Antibody substitutions against a DUF905 domain-containing protein

The target was a DUF905 domain-containing protein from Enterobacterales: MHTEPALSLPDGPFTRHQATSLTELYKNVAIEDDQGTHFRLVVRYNGTMVWRAWNFEPEAGRLLNCYITSYGIRKP

The starting antibody Fv, numbered sequentially along each chain, was: VH: QVQLVQSGAEVKKPGASVKVSCKASGYTLALRRIHWVRQAPGQGLEWIGEFLIIINYTNYNEKFKSKATMTVDTSTNTAYMELSSLRSEDTAVYYCASKRFGLGNGIEAYWGQGTLVTVSS VL: DIQMTQSPSSLSASVGDRVTITCSASSSIFDVYWYQQKPGKAPKLLIYDNTNLQSGVPSRFSGSGSGTDYTFTISSLQPEDIATYYCQQVRSSYTTFGQGTKVEIK

The two are predicted to dock like this:
């Protein structure tokens, strides 16, 4: 069973503000490989990366939302 | 240890279909993300698509959307790819592969042994 | 839709030689993987994320590059390195392989 995330990304590219909001909600979601204008949002579970996408990819938000729904662990 | 074992070689006539199997053992998580890749004789590698099992999402190379259908049977830990309306240019070795990130940022990468599908009149 | 072009398509070199293979993308990319494939065998991942050596892969193999131009190097060619090598661009939603480079020993 999974629950819908409290906050979702747009289906395509996403902003740093949107990514930061998710990193504050979920303890296993992080910004990585930050090159300034280009960065990735990464989902980890039990120490293993299960998904990642660059902020500019055409389907980045849609797929990240799916993995966050399946694996996201809310911060207390 | 993780191992991917594919079904045996197939010979088909044009217009037929074929279903290639890829059985995983050693780690159920290997089936969470399965890729299919083909290689025609003397040619390079061509990505067909992937099955993202935990989110139930198939992601096809546009070239193969009307040709290939990927499925997974979790009860037998087996991935399948069915190719329809076979033509002679579909003659190739078909590989299944599983890639996932390990602890930290390392990669676990496993490939099946390949399945030769021959399409001839 | 990103095209990956490898160069050369084949090469022949002596044991101990430095071998260089290039891969050019039709537009900027960030993640390149490199594979080795020996005749009759499945491909083997050597390098992931441009420069990272896969566990168990000898240190004579290396990768470099950024933007559209990526390079794979064998610092000292060994007899067991006879194979075809492929680059692959990797995105979350799709991937493409280069056409391959066949490496032979003189």
């Amino acid at each position: 069973m999974h629950t819908e995330p409290a906050l979702s990304l747009p289906d395509g590219p996403f902003t740093r503000h949107q990514a930061t909001s998710l990193t504050e909600l979920y303890k296993n979601v992080a910004i990585e490989d930050d090159q300034g204008t280009h960065f990735r949002l990464v989902v980890r579970y039990n120490g293993t990366m299960v998904w990642r996408a660059w902020n500019f990819e055409p389907e980045a938000g849609r797929l990240l939302n799916c993995y966050i729904t399946s694996y996201g662990i809310r911060k207390p | 240890q993780v191992q991917l074992v594919q079904s045996g070689a197939e010979v088909k006539k044009p217009g037929a279909s074929v279903k290639v199997s890829c059985k995983a053992s050693g780690y159920t998580l290997a089936l969470r993300r399965i890729h299919w890749v083909r290689q025609a004789p003397g040619q390079g590698l061509e990505w067909i698509g992937e099955f993202l099992i935990i989110i139930n999402y198939t992601n096809y190379n546009e070239k193969f959307k009307s040709k290939a259908t990927m499925t997974v049977d979790t009860s037998t830990n087996t991935a399948y790819m069915e190719l329809s309306s076979l033509r002679s240019e579909d003659t190739a070795v078909y590989y299944c592969a599983s890639k996932r990130f390990g602890l930290g940022n390392g990669i676990e990468a496993y490939w099946g042994q390949g399945t030769l599908v021959t399409v001839s009149s | 839709d990103i095209q990956m072009t490898q160069s050369p398509s084949s090469l022949s070199a002596s044991v101990g030689d430095r071998v260089t293979i290039t891969c050019s993308a039709s537009s900027s990319i960030f993640d390149v993987y490199w594979y080795q494939q020996k005749p009759g065998k499945a491909p083997k991942l050597l390098i992931y994320d441009n420069t990272n050596l896969q566990s168990g892969v000898p240190s004579r193999f290396s990768g470099s590059g950024s933007g559209t131009d990526y390079t794979f190097t064998i610092s000292s060619l060994q007899p067991e390195d006879i194979a075809t090598y492929y680059c692959q661009q990797v995105r979350s939603s799709y991937t493409t392989f280069g056409q391959g480079t066949k490496v032979e020993i003189k």

Every statement about binding here comes from a prediction, and the structures too were computed rather than measured.

The first variant changed heavy isoleucine 54 to valine, and predicted binding stayed about the same. Ile54, in CDR-H2, lay against Tyr71 on a target helix, and valine kept that contact. Both side chains are branched and nonpolar, and the extra carbon of isoleucine apparently added little. The starting design remained the current lead.

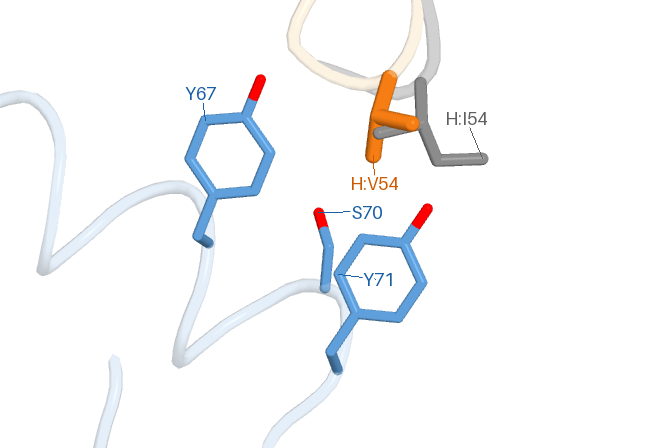
Heavy isoleucine 54 to valine near target Tyr67, Ser70 and Tyr71, with the old side chain in gray, the new one in orange and the target's residues in blue. Here and below, any dashes link polar atoms that lie close in one sampled model; the text goes by what most predictions agree on, which may be fewer bonds.

Changing heavy leucine 103 to glutamate also left the modelled interaction essentially unchanged. This CDR-H3 leucine only grazed target Asn46 and Gly47, and the glutamate found no consistent partner. A position at the rim can often accept a charge because the side chain stays in water, which may be what happened here. The substitution was not kept.

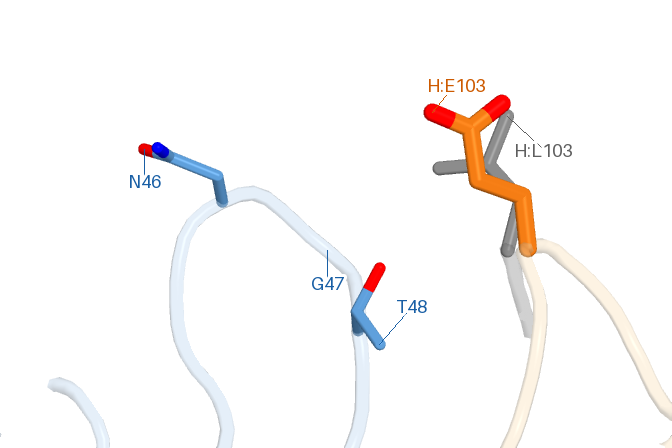
Heavy leucine 103 to glutamate, with target Asn46, Gly47 and Thr48.

Next, light phenylalanine 30 to tryptophan had a neutral predicted effect. In CDR-L1, Phe30 sat against an aromatic patch made of target His38, Trp54 and Phe56. Tryptophan met the same residues, so the patch seemed to have room for a larger ring system without rewarding it. Phenylalanine stayed.

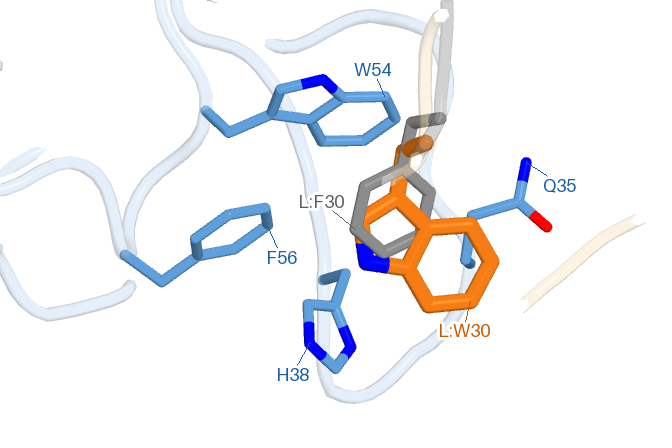
Light phenylalanine 30 to tryptophan, with target Gln35, His38, Trp54 and Phe56.

One variant combined heavy arginine 32 to isoleucine, heavy leucine 52 to isoleucine and light aspartate 49 to glutamine. Its predicted binding was weaker. In the current lead, heavy Arg32 in CDR-H1 rested against target Tyr71 and hydrogen-bonded to it, heavy Leu52 in CDR-H2 touched target Trp51, and light Asp49 in CDR-L2 formed a salt bridge with target Arg52.

The model could not place this variant on the target reliably, so its new contacts were unknown. Isoleucine has no side-chain group for hydrogen bonding, it branches closer to the backbone than leucine, and glutamine lacks the charge for a salt bridge. Any of these differences could have mattered, and all three substitutions were dropped.

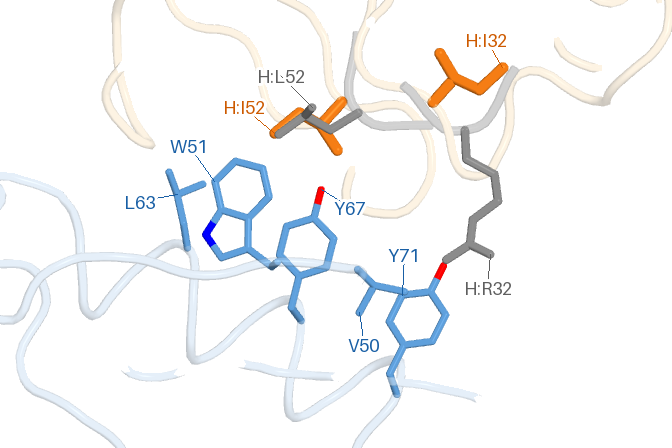
Heavy leucine 52 to isoleucine and heavy arginine 32 to isoleucine, with target Val50, Trp51, Leu63, Tyr67 and Tyr71.

With light serine 92 to threonine, the modelled interface held steady. Ser92, in CDR-L3, nestled against target Trp51 and Ala53 and hydrogen-bonded to target Glu57 through both its backbone and its side chain. Threonine, which also carries a hydroxyl, preserved all of this and pressed a little more closely on Glu57. The added methyl group appeared to fit without helping, and serine was retained.

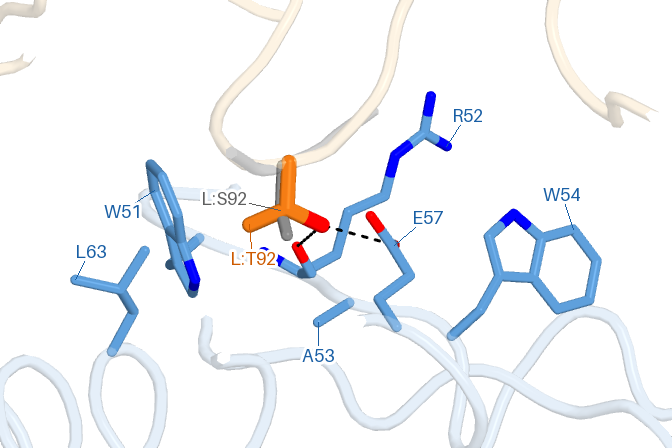
Light serine 92 to threonine, with target Trp51, Arg52, Ala53, Trp54, Glu57 and Leu63.

Replacing heavy arginine 100 with alanine made the antibody about as likely to bind as before, by the model. The CDR-H3 arginine had only brushed target Thr48, and alanine made no lasting contact, although neighboring heavy Phe101 now reached target Val50. The long, charged side chain seemed to contribute little. The current lead did not change.

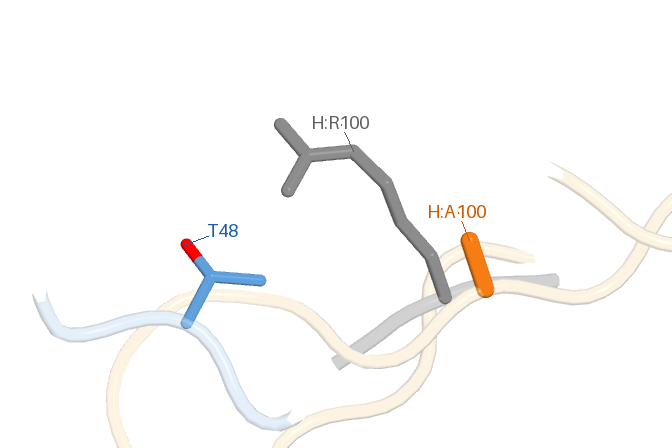
Heavy arginine 100 to alanine, with target Thr48.

When heavy phenylalanine 101 was changed to tryptophan, predicted binding became stronger. From CDR-H3, the phenylalanine had touched Met49 and Arg52 on a target strand. Tryptophan kept those contacts and also covered Val50 and Trp51 between them. Its broader ring system probably buried more of this largely nonpolar stretch. This variant became the current lead.

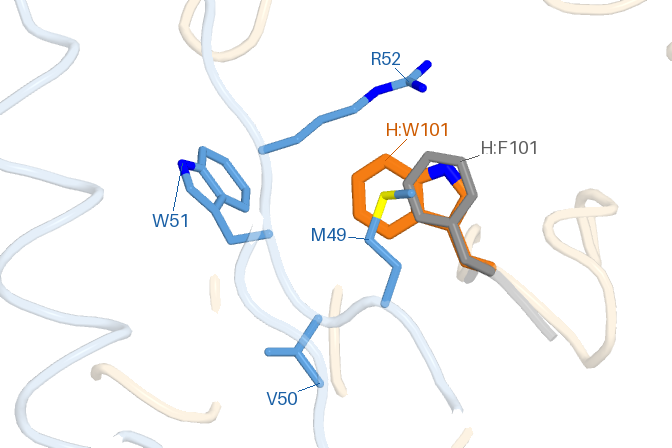
Heavy phenylalanine 101 to tryptophan, with target Met49, Val50, Trp51 and Arg52.

The following variant took heavy tryptophan 101 back to phenylalanine, along with light phenylalanine 30 to tyrosine and light serine 92 to valine. The net predicted effect was neutral. Heavy Phe101 gave up target Val50 and Trp51. Light Tyr30 stayed on the aromatic patch but missed target Gln35, which Phe30 reached in the current lead. Light Val92 lost the side-chain hydrogen bond to target Glu57, kept the backbone one, and added close contact with Glu57 and Leu63.

Elsewhere, heavy Gly104 formed a backbone hydrogen bond with target Gly47, light Asp31 gained a salt bridge to target Arg52, and light Arg91 left target Phe56 and Glu57. The gains may have offset the loss of the tryptophan, but the individual effects could not be separated. The current lead, with heavy Trp101, stood.

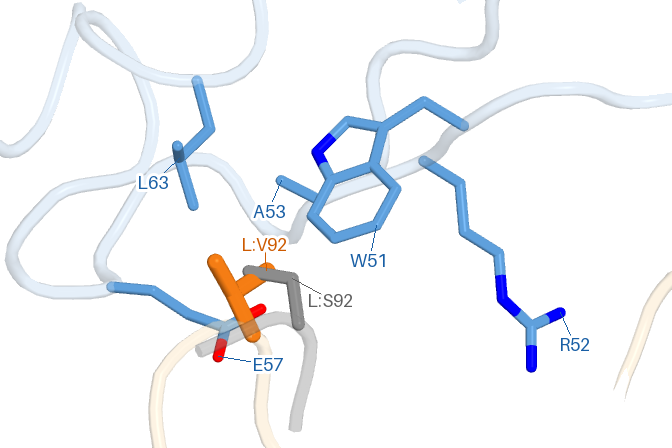
Light serine 92 to valine, with target Trp51, Arg52, Ala53, Glu57 and Leu63.

Heavy glycine 102 to isoleucine made the antibody far less likely to bind, by the model. The glycine, next to heavy Trp101, had made only glancing contact with target Thr48, and the variant had no dependable modelled position on the target. Contacts therefore did not explain the result. Glycine permits backbone angles that isoleucine resists and takes up very little room, so the substitution may have distorted or crowded CDR-H3. Gly102 was kept.

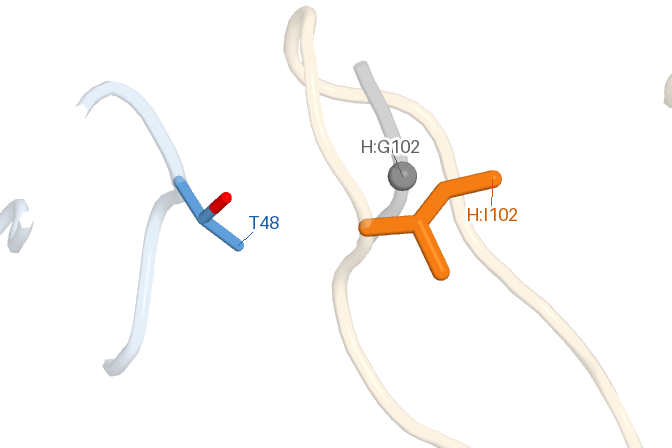
Heavy glycine 102 to isoleucine, with target Thr48.

After a change of light serine 92 to phenylalanine, the modelled interface deteriorated. The ring touched target Trp51, Glu57, Glu59 and Leu63, but the Ala53 contact and both the backbone and side-chain hydrogen bonds to Glu57 disappeared. Light Phe30 also lost target Gln35, and light Arg91 lost target Phe56. Threonine and valine had each kept the backbone bond, which suggested that phenylalanine was too bulky to let the loop sit close. It was discarded.

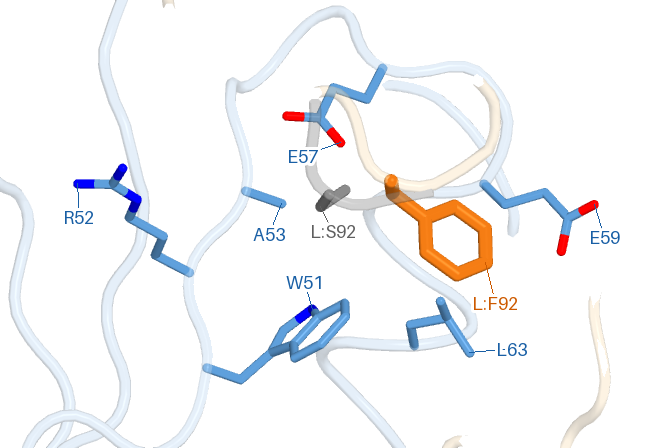
Light serine 92 to phenylalanine, with target Trp51, Arg52, Ala53, Glu57, Glu59 and Leu63.

For heavy leucine 52 to histidine, the modelled interaction got much stronger. In the current lead, the leucine lay against target Trp51 and Leu63. Histidine let go of Leu63, stayed on Trp51 and formed a hydrogen bond to Tyr67 on the target helix. Its flat ring can lie against an aromatic neighbor while offering a nitrogen to a tyrosine hydroxyl, something neither leucine nor isoleucine can do. That pairing was the likely source of the gain, and the variant, carrying heavy His52 and Trp101, became the current lead.

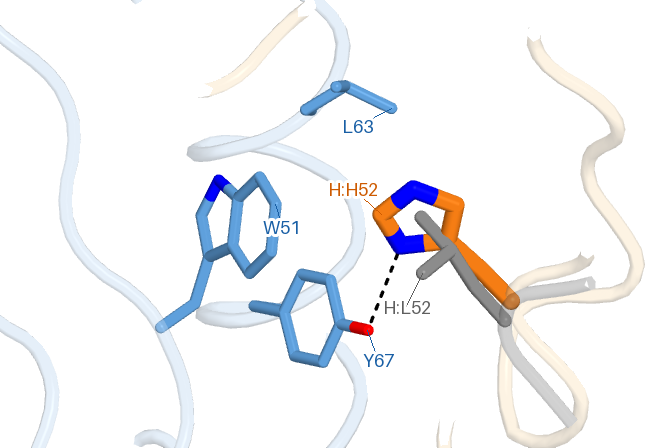
Heavy leucine 52 to histidine, with target Trp51, Leu63 and Tyr67.

Heavy leucine 31 to asparagine, heavy tryptophan 101 to alanine and light phenylalanine 30 to glycine were then made together, and predicted binding was far weaker. Heavy position 31, in CDR-H1, only skimmed target Tyr71 with either side chain. Heavy Ala101 merely grazed target Thr48 and Met49, where tryptophan had covered Met49 through Arg52. Light Gly30 kept just a trace of contact with target Trp54, leaving Gln35, His38 and Phe56 behind.

Light Ser28 and Ile29 picked up target Phe56 and Trp54, respectively, while light Asp31 traded its hydrogen bond to Trp54 for a salt bridge to target Arg52. Removing the large aromatic side chains was the most plausible cause of the decline, though no single substitution could be blamed. None was carried forward.

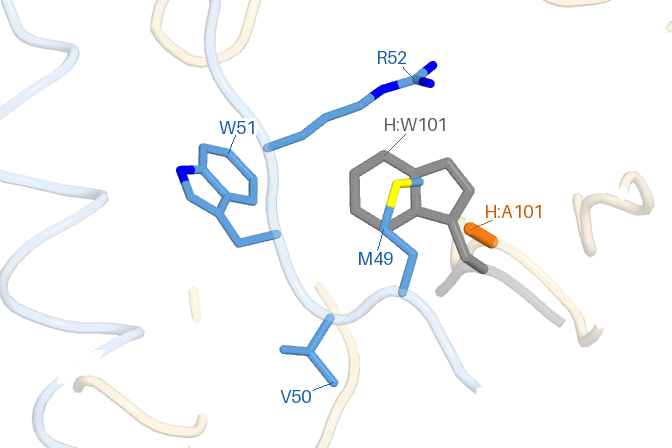
Heavy tryptophan 101 to alanine, with target Met49, Val50, Trp51 and Arg52.

Heavy isoleucine 54 to valine was tried again, now alongside heavy His52 and Trp101, and predicted binding was about level with the current lead. Here the isoleucine touched target Tyr67 as well as Tyr71, whereas valine reached only Tyr71. The extra contact seemed dispensable, and the current lead kept its isoleucine.

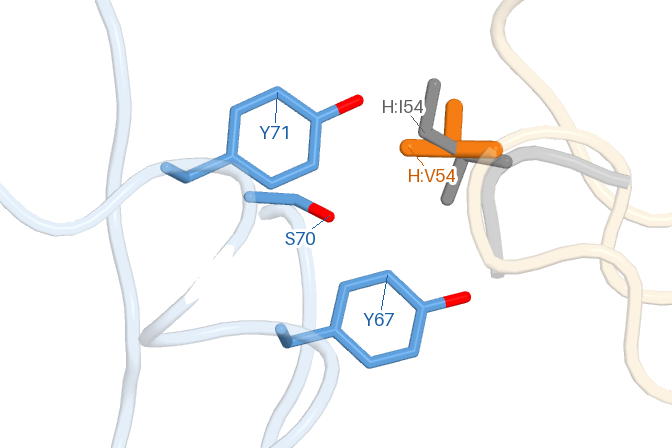
Heavy isoleucine 54 to valine, with target Tyr67, Ser70 and Tyr71.

The change of light arginine 91 to serine produced no clear shift in the modelled interaction. The CDR-L3 arginine had leaned on Phe56 in a target loop. Serine instead hydrogen-bonded to the adjacent Glu57, and light Ser93 came into contact with target Glu59. This looked like an even exchange, and it was not adopted.

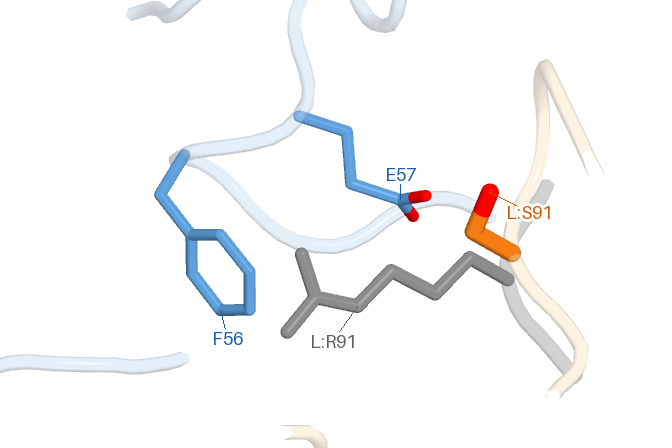
Light arginine 91 to serine, with target Phe56 and Glu57.

Another variant joined heavy arginine 32 to tyrosine with heavy isoleucine 54 to valine and light arginine 91 to serine, and the predicted effect was positive. Heavy Arg32 no longer had a stable target contact in the current lead, and tyrosine made none either. As before, heavy Val54 touched target Tyr71 without Tyr67, and light Ser91 exchanged target Phe56 for a hydrogen bond to Glu57. Heavy Leu103 also settled against target Thr48.

The valine and serine substitutions had each been neutral on this same background, so the gain could have come from the tyrosine, acting indirectly, or from the combination. The contacts did not settle which. This variant became the current lead.

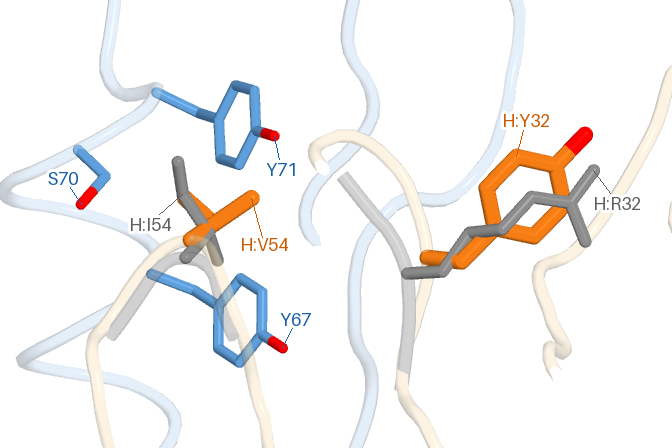
Heavy isoleucine 54 to valine and heavy arginine 32 to tyrosine, with target Tyr67, Ser70 and Tyr71.

That variant was the best overall, with heavy Tyr32, His52, Val54 and Trp101 and light Ser91 as its differences from the start. Its predicted binding was far stronger than that of the starting antibody, and its interface was modelled with confidence.

Its sequence was: VH: QVQLVQSGAEVKKPGASVKVSCKASGYTLALYRIHWVRQAPGQGLEWIGEFHIVINYTNYNEKFKSKATMTVDTSTNTAYMELSSLRSEDTAVYYCASKRWGLGNGIEAYWGQGTLVTVSS VL: DIQMTQSPSSLSASVGDRVTITCSASSSIFDVYWYQQKPGKAPKLLIYDNTNLQSGVPSRFSGSGSGTDYTFTISSLQPEDIATYYCQQVSSSYTTFGQGTKVEIK

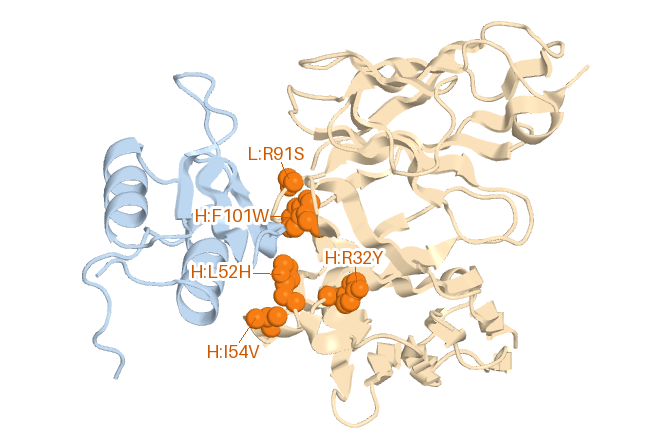
The whole final complex, with the target in pale blue, the antibody in pale orange and the side chains that differ from the start as orange spheres.

For this target, the predictions favor a broad aromatic side chain at heavy 101, preferably tryptophan, across the strand from Met49 to Arg52. At heavy 52 they favor histidine, able both to touch target Trp51 and to hydrogen-bond to target Tyr67. An aromatic at light 30 suits the patch of target His38, Trp54 and Phe56, with no evident gain from exceeding phenylalanine. Light 92 should be small enough to keep its backbone bond to target Glu57, and either valine or isoleucine serves at heavy 54.

The best model also retained contacts that were never tested individually. Light Asp31 and Asp49 paired with target Arg40 and Arg52, respectively, heavy Asn105 hydrogen-bonded to target Arg44, and heavy Arg33 lay against target Trp51. Heavy Ile55 and Tyr57 lined the target helix, with Tyr57 also bonding to target Glu59. Heavy 100 and 103 and light 91 tolerated the replacements tried. The predictions argue against a bulky branched residue in place of heavy Gly102, a large ring at light 92, and stripping the aromatic side chains from heavy 101 and light 30 together.